# Antibody Fv substitutions against a phage HTH_XRE domain protein

The starting design was an antibody Fv set against the helices of an HTH_XRE domain-containing protein from an uncultured Caudovirales phage. All structures here were computed, and every effect on binding was inferred from those models rather than measured.

Target sequence: MRLSNAVGDTIRLLRTDRSLTLREVSERSKVSLGHLSEIEMGKKNASNEVLEAIAVGLDLSTTELIGEVHDYLKIYDYLKEN

Starting design: VH: QVQLQQSGAELAKPGASVNLSCKASGYDFDNHAIHWVKQRPGQGLEWIGYILAFGDIISYNQQFKDKATLTADKSSSTAYMQLSRLTYEDSSVYYCARARGFTPSGSGYLDVWGTGTTVTVSS VL: DVLMTQIPLSLPVSLGDQASISCRSSQNLVDSNGNNRLEWYLQKPGQSPKLLIYKASNRASGVPDRFSGSGSGTDFTLKISRVEAEDLGVYYCFQSLELPATFGSGTKLEIK

Co-folded model of the target and the binder:
């Protein structure tokens, strides 16, 4: 799985688990709605600064967001090998 | 508000197959895993697997890999479990449950449960 | 597979007693963010299981504060400060950190 897709999937799943809309995260993070949408779809790579902002928008530390991306990739790799 | 409606009781003969359904309402179905759990009469809970319609992620307990098939229909917000080649040991109550606090790893805590579907395998 | 061992298997109590149920996992249940991925469920007679405690120590919505979860890593405890009749049933611990996810064998809380 490409890293950009894993990051995007992770952001979307974290956002929906919190019952937040793209607009709500966009407002909290100061990342434009269109840019956030493209990141969630894996169409754009988020810069480090944008990832940090998205983490704030999700009420997460950067460390917590990266931990979630790590766990997502781990499960994907497990399912591919098994 | 959040509800899982499970299909009605099934009576089947050994060797047959049954399809169990779990219709979700009140939340964003695609982005929360549905887990399936077996309980034999008077016994404990056995985890069968989960399906997350987002990303087409499916995980099976190895014990059930050749018994259960999990699918989901995003348009109807319904998860399905097919049980094949039924034996008397498949007679059980089968629950579906929604995962909350889901990490992207597909696992989470099961905060909403269906009422269960009883499957009885009898000659 | 992660083995979940519950002790005791049966716990007879009088109403108003404290109750304590142990759950041990064969592997560490701490995730990448430091959360213990251990849940407690109660199944009352004739009912579906219901979530009591998530991430080892957080009470689910509507769960009375006489229920508390504690522990970390591999050793976890559910405590009921004053058992009421509505608390009777079978308690299960559950881990979802490693696949396959696994339940404990259950602890039946019943009247002495």
């Amino acid at each position: 799985m490409r890293l950009s897709n894993a990051v995007g999937d992770t952001i979307r799943l974290l956002r929906t688990d919190r019952s937040l809309t793209l607009r709500e995260v966009s407002e909290r993070s100061k990342v434009s709605l269109g840019h956030l949408s493209e990141i969630e779809m894996g169409k754009k790579n988020a810069s480090n600064e944008v990832l940090e902002a998205i983490a704030v928008g999700l009420d997460l530390s950067t460390t917590e967001l990266i931990g979630e991306v790590h766990d997502y990739l781990k499960i994907y790799d497990y399912l591919k090998e098994n | 508000q959040v509800q899982l409606q499970q299909s009605g009781a099934e009576l089947a003969k050994p060797g047959a197959s049954v399809n169990l359904s779990c219709k979700a309402s009140g939340y964003d179905f695609d982005n929360h895993a549905i887990h399936w759990v077996k309980q034999r009469p008077g016994q404990g809970l056995e985890w069968i697997g989960y399906i997350l319609a987002f990303g087409d992620i499916i995980s099976y307990n190895q014990q059930f890999k050749d018994k259960a098939t999990l699918t989901a229909d995003k348009s109807s917000s319904t998860a399905y479990m097919q049980l094949s080649r039924l034996t008397y040991e498949d007679s059980s109550v089968y629950y579906c449950a929604r995962a909350r606090g889901f990490t992207p790893s597909g696992s989470g805590y099961l905060d909403v449960w269906g009422t269960g579907t009883t499957v009885t395998v009898s000659s | 597979d992660v083995l979940m061992t519950q002790i005791p298997l049966s716990l007879p109590v009088s109403l108003g007693d404290q109750a304590s149920i142990s759950c041990r996992s064969s592997q560490n249940l701490v995730d990448s963010n430091g959360n213990n991925r251990l849940e407690w469920y109660l199944q009352k007679p004739g009912q579906s299981p219901k979530l009591l405690i998530y991430k080892a120590s957080n009470r689910a919505s509507g769960v009375p504060d006489r229920f508390s979860g504690s522990g970390s890593g591999t050793d976890f405890t559910l405590k009921i400060s004053r058992v009421e009749a509505e608390d009777l049933g079978v308690y299960y611990c559950f881990q979802s950190l490693e696949l396959p996810a696994t339940f404990g064998s259950g602890t039946k809380l019943e009247i002495k």

Numbering runs sequentially along each chain, without an antibody numbering scheme. The heavy-chain loops lay across target Asp9 to Asp17 and reached Glu68, Tyr72 and Ile75. Heavy-chain Arg100 formed a salt bridge with target Asp17, while the light-chain loops met the stretch from Glu64 to Tyr78. Each design was compared with the incumbent, the best design up to that point.

## 1. Heavy-chain Gly55Asp

Gly55, in CDR-H2, had no lasting contact with the target. With aspartate there, the design ranked level with the incumbent and was not kept. Asp55 hydrogen-bonded to target Tyr72 but sat near the like charge of Asp9, so attraction and repulsion may have cancelled.

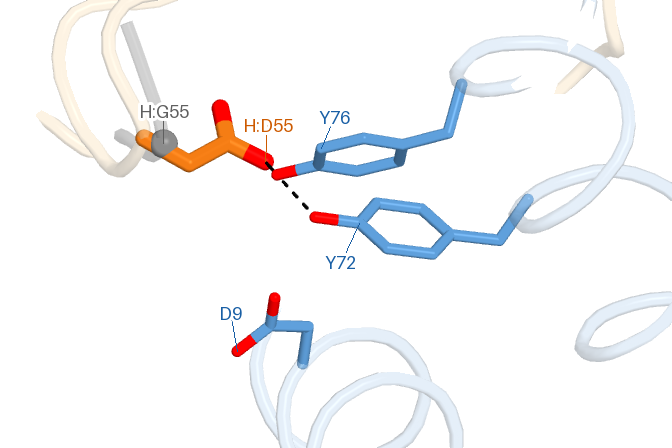
Heavy-chain Gly55Asp with target Asp9, Tyr72 and Tyr76; close-ups show the old side chain gray, the new one orange and target residues blue. Only one of the repeated predictions is pictured each time, with dashes for its possible hydrogen bonds; the text goes by what most predictions agree on, which may be fewer bonds.

## 2. Light-chain Ser32Asp

Ser32, in CDR-L1, rested against target Gly67 and hydrogen-bonded to His70 and Asp71. The aspartate design ranked worse. Its placement on the target was uncertain, but a carboxylate would plausibly be repelled by Asp71.

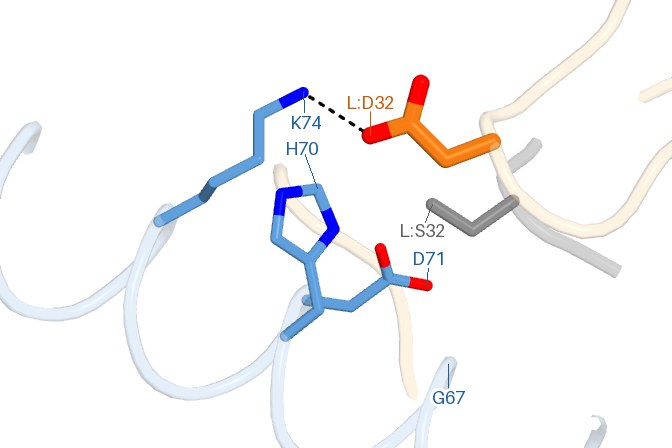
Light-chain Ser32Asp with target Gly67, His70, Asp71 and Lys74.

## 3. Light-chain Asn33Arg

Asn33 lay against target Glu64, hydrogen-bonding to its backbone and to Glu68. Arginine weakened the modelled interaction and left no reliable binding geometry. Although its charge complemented the glutamates, it may have been too long to reproduce the amide's close hydrogen bonds.

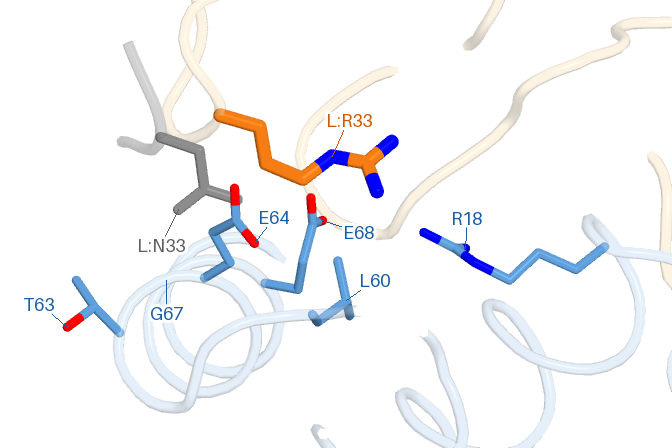
Light-chain Asn33Arg with target residues including Glu64, Gly67 and Glu68.

## 4. Heavy-chain Asp28His

Asp28, in CDR-H1, only grazed target Thr16. Predicted affinity fell with histidine. The complex could not be modelled with confidence, and so faint an original contact does not explain the loss.

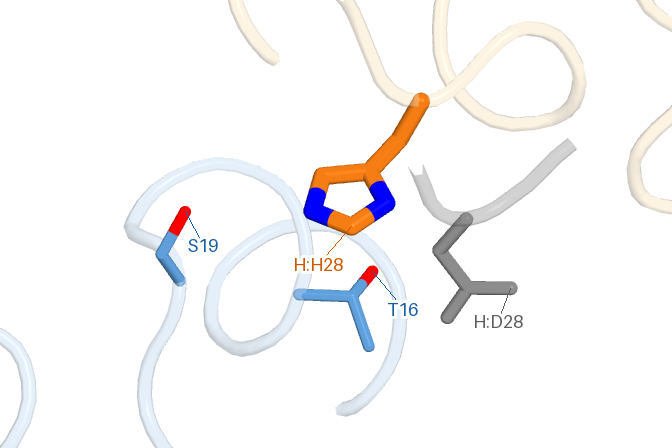
Heavy-chain Asp28His with target Thr16 and Ser19.

## 5. Heavy-chain Tyr50Val

Tyr50, in CDR-H2, made marginal contact with target Ile75. The valine design ranked below the incumbent, with no dependable placement on the target. The ring may have supported neighbouring loops, though the contacts do not establish this.

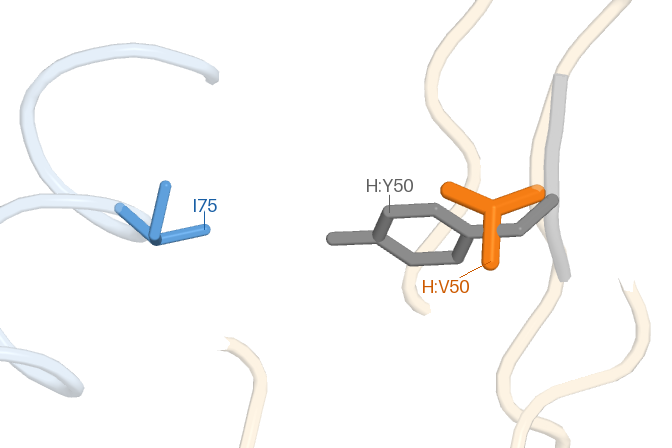
Heavy-chain Tyr50Val, laid onto the earlier design's pose, with target Ile75.

## 6. Light-chain Ser32Gly

This substitution removed the serine side chain that sat by target Gly67, His70 and Asp71. The modelled interaction got weaker, and the docking was again uncertain. Neither glycine nor aspartate can normally donate a side-chain hydrogen bond, suggesting that the hydroxyl mattered in the starting design.

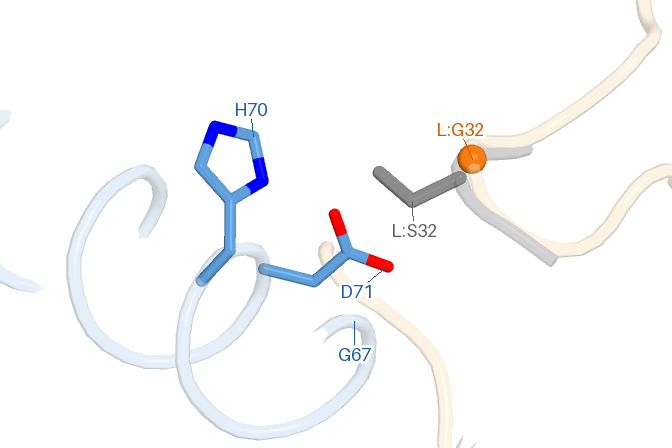
Light-chain Ser32Gly with target Gly67, His70 and Asp71.

## 7. Heavy-chain Pro104Gly

Pro104, in CDR-H3, pressed against target Glu68 and Tyr72. Glycine left predicted affinity essentially unchanged, and the incumbent stayed. Gly104 merely brushed those residues, Asp71 and Ile75, so the proline ring seemed dispensable at this stage.

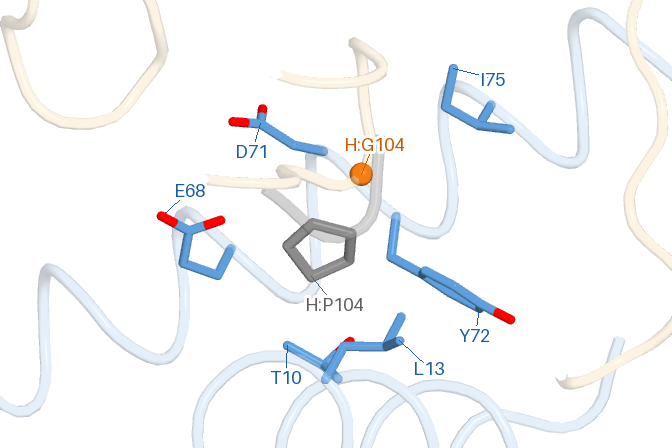
Heavy-chain Pro104Gly with target residues including Glu68, Asp71, Tyr72 and Ile75.

## 8. Heavy-chain Gly55Arg

Arginine replaced the CDR-H2 glycine, which had no regular target partner. Predicted affinity rose sharply, and this design became the incumbent. Arg55 formed a salt bridge with target Asp9, although heavy-chain Leu52 lost its contact with Leu13. Since aspartate here had made little difference, the gain probably came from a long side chain bringing the opposite charge to Asp9.

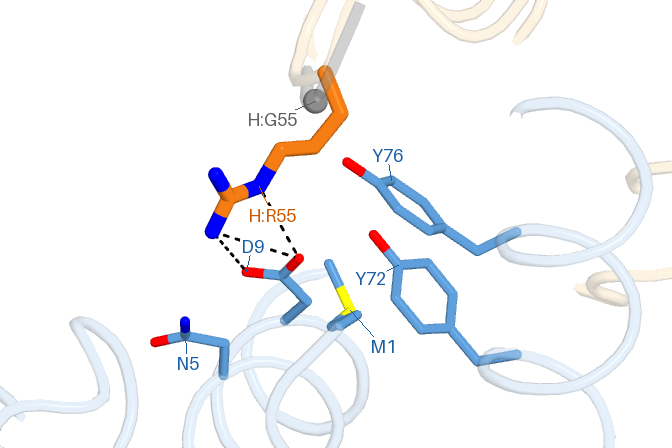
Heavy-chain Gly55Arg with target Met1, Asn5, Asp9, Tyr72 and Tyr76.

## 9. Heavy-chain Ser107Arg

Ser107, in CDR-H3, did not consistently touch the target. The arginine design ranked better and took over as incumbent, retaining Arg55. Arg107 made a salt bridge with target Asp71 and lay along Ile75, a pairing that likely suited its charged tip and aliphatic stem.

Nearby contacts shifted too. Heavy-chain Pro104 gained target Thr10, Leu13 and Leu14 while leaving Asp71, and heavy-chain Phe102 came off Leu13. Light-chain Ser32 lost its hydrogen bond to Asp71.

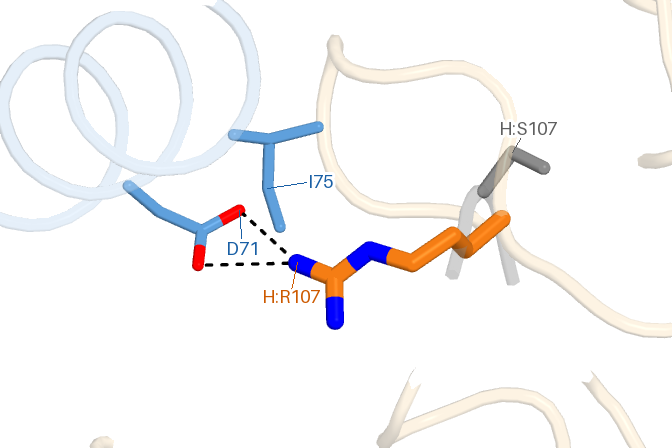
Heavy-chain Ser107Arg with target Asp71 and Ile75.

## 10. Heavy-chain Leu52Ser

In the incumbent, Leu52 was once more against target Leu13. With serine, the modelled interaction became far weaker. Ser52 made no persistent contact, heavy-chain Ile57 left target Tyr72, and heavy-chain Pro104 left Leu14 and Glu68. Light-chain Asn33 gained a hydrogen bond to the target Glu64 backbone and light-chain Arg37 a salt bridge to Glu68, but these did not compensate. Leucine's nonpolar bulk probably helped seat the surrounding heavy-chain contacts.

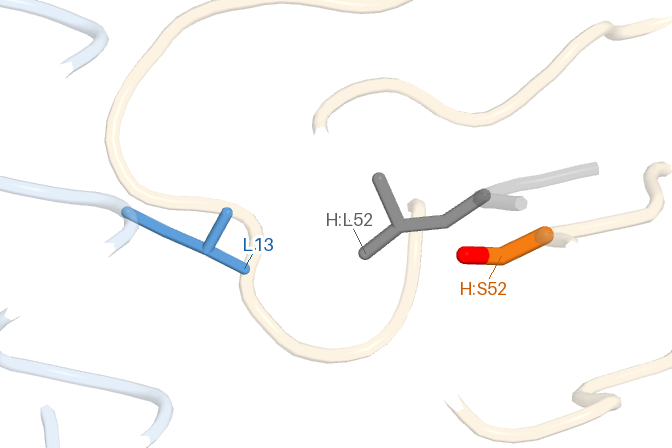
Heavy-chain Leu52Ser with target Leu13.

## 11. Heavy-chain Ile57Leu

Ile57, in CDR-H2, leaned on target Tyr72. Leucine raised predicted affinity and was carried forward with both arginines. Leu57 instead contacted target Tyr76 and Leu79. The two side chains are isomers, so moving the branch point probably gave a better fit to this hydrophobic helix face.

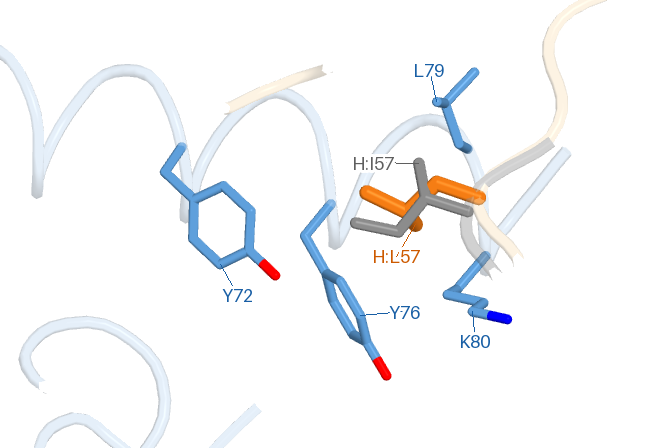
Heavy-chain Ile57Leu with target Tyr72, Tyr76, Leu79 and Lys80.

## 12. Heavy-chain Ser59Asn

Ser59, also in CDR-H2, touched target Leu79. The design with asparagine ranked worse. Asn59 kept that contact, and the heavy-chain Phe102 backbone gained a hydrogen bond to target Asp17, so the contacts offer no clear cause. A larger polar group may have been less welcome beside leucine.

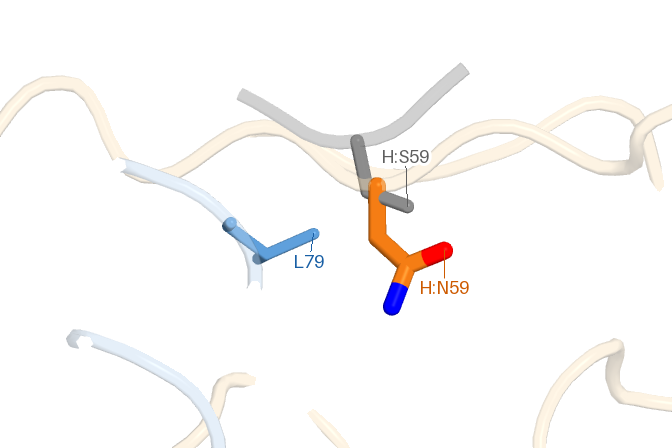
Heavy-chain Ser59Asn with target Leu79.

## 13. Heavy-chain Arg107Ile

Arg107 paired with target Asp71 and covered Ile75. Swapping it for isoleucine lowered predicted affinity. Like the original serine, Ile107 had no stable target contact. Heavy-chain Pro104 and light-chain Ser32 regained Asp71 without making up the difference, which supported a need for both reach and positive charge here.

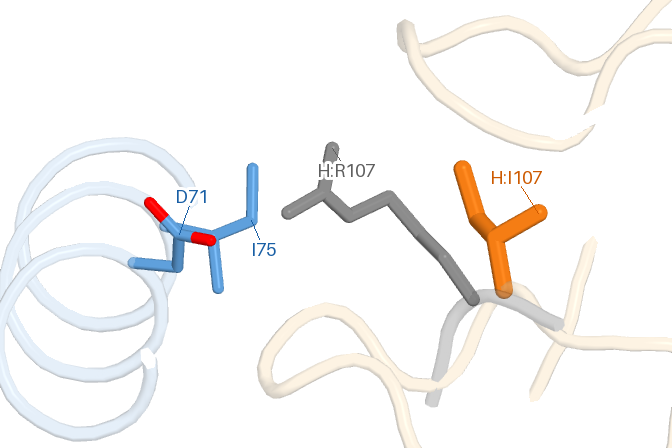
Heavy-chain Arg107Ile with target Asp71 and Ile75.

## 14. Heavy-chain Asn31Trp

Asn31, in CDR-H1, hydrogen-bonded to target Arg12 and nestled against Leu13 and Thr16. The tryptophan design ranked far worse. Trp31 touched Arg12 and Leu13 but lost the hydrogen bond and the Thr16 contact. Heavy-chain Phe54 also lost its packing with target Arg12, and heavy-chain Arg55 its packing with Asp9, suggesting that the bulky ring disturbed CDR-H2.

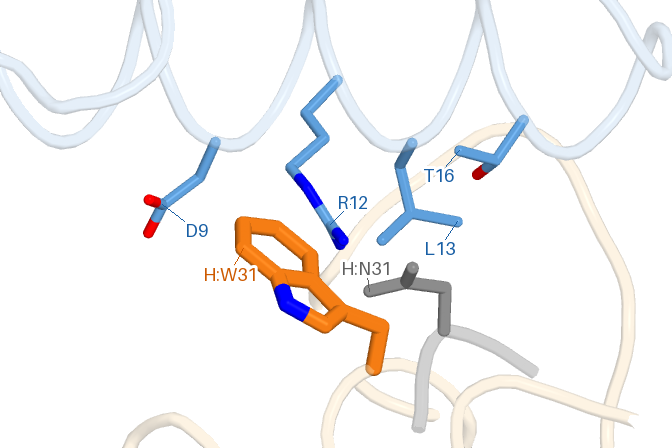
Heavy-chain Asn31Trp with target Asp9, Arg12, Leu13 and Thr16.

## 15. Heavy-chain Pro104Asp

Pro104 now sat among target Thr10, Leu13, Leu14, Glu68 and Tyr72. Aspartate made the modelled interaction weaker. It brought negative charge close to target Glu68 and Asp71, and heavy-chain Arg107 lost its salt bridge, although light-chain Ser32 recovered its hydrogen bond to Asp71. Glycine had been tolerated in the starting design, so repulsion was a likelier cause than loss of the ring alone.

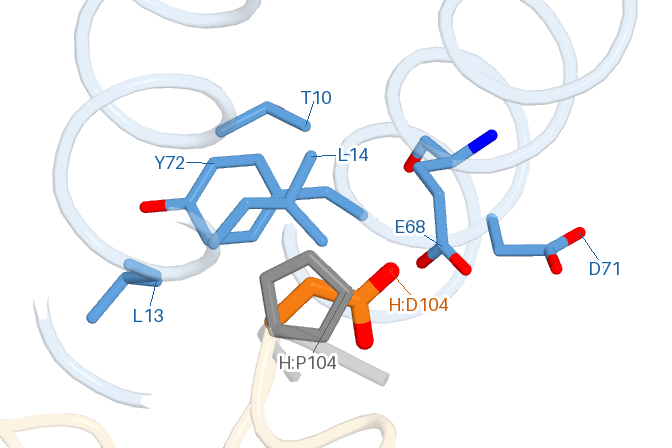
Heavy-chain Pro104Asp with target Thr10, Leu13, Leu14, Glu68, Asp71 and Tyr72.

## 16. Heavy-chain Gly101Leu

Gly101, in CDR-H3, hydrogen-bonded through its backbone to target Asp17. Predicted affinity dropped with leucine. Leu101 preserved that bond and added packing against target Leu13 and Asp17, while heavy-chain Thr103 gained contact and a hydrogen bond with Asp71. These additions do not explain the decline; the loop may have needed glycine's backbone freedom.

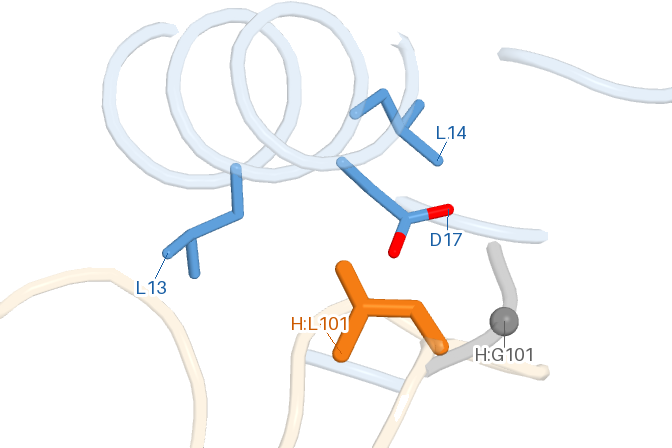
Heavy-chain Gly101Leu with target Leu13, Leu14 and Asp17.

## 17. Heavy-chain Phe102Ile

Phe102 only skimmed target Leu14, Asp17, Arg18 and Glu68. The isoleucine design ranked about the same and did not displace the incumbent. Ile102 just grazed Asp17, while new hydrogen bonds joined the heavy-chain Arg55 backbone to target Lys80 and heavy-chain Thr103 to Asp71. The aromatic ring apparently contributed little by then.

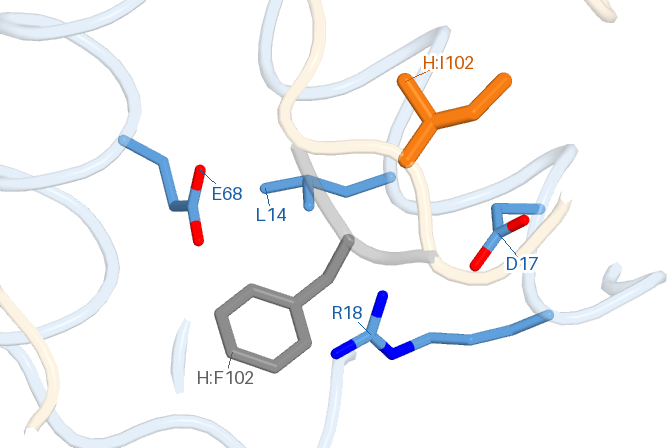
Heavy-chain Phe102Ile with target Leu14, Asp17, Arg18 and Glu68.

## The final design

Design 11 was the best overall, combining heavy-chain Gly55Arg, Ser107Arg and Ile57Leu with an unchanged light chain. It ranked far better than the start, and its interface was predicted with confidence.

Final sequence: VH: QVQLQQSGAELAKPGASVNLSCKASGYDFDNHAIHWVKQRPGQGLEWIGYILAFRDLISYNQQFKDKATLTADKSSSTAYMQLSRLTYEDSSVYYCARARGFTPSGRGYLDVWGTGTTVTVSS VL: DVLMTQIPLSLPVSLGDQASISCRSSQNLVDSNGNNRLEWYLQKPGQSPKLLIYKASNRASGVPDRFSGSGSGTDFTLKISRVEAEDLGVYYCFQSLELPATFGSGTKLEIK

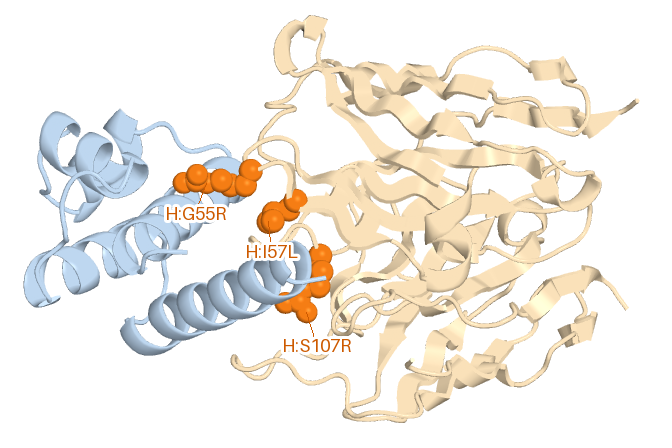
The final complex, with the target pale blue, the binder pale orange and side chains that differ from the start as orange spheres.

## What this target wants from a binder

The predictions favored long, positive side chains facing the target's aspartates: heavy-chain Arg55 at Asp9 and Arg107 at Asp71. Heavy-chain Arg100 supplied a similar bridge to Asp17, though it was never varied. Nonpolar residues suited the hydrophobic patches, with heavy-chain Leu52 and the untested Phe54 on target Leu13, and heavy-chain Leu57 on Tyr76 and Leu79. Compact residues were preferred at heavy-chain Asn31, Ser59 and Gly101, and at light-chain Ser32 and Asn33.

The models argued against acidic side chains near target Glu68 and Asp71, extra bulk beside Arg12, and shrinking heavy-chain Tyr50 or Leu52. Positive charge was not favored everywhere, as arginine at light-chain position 33 showed, and extra contacts alone did not ensure higher predicted affinity.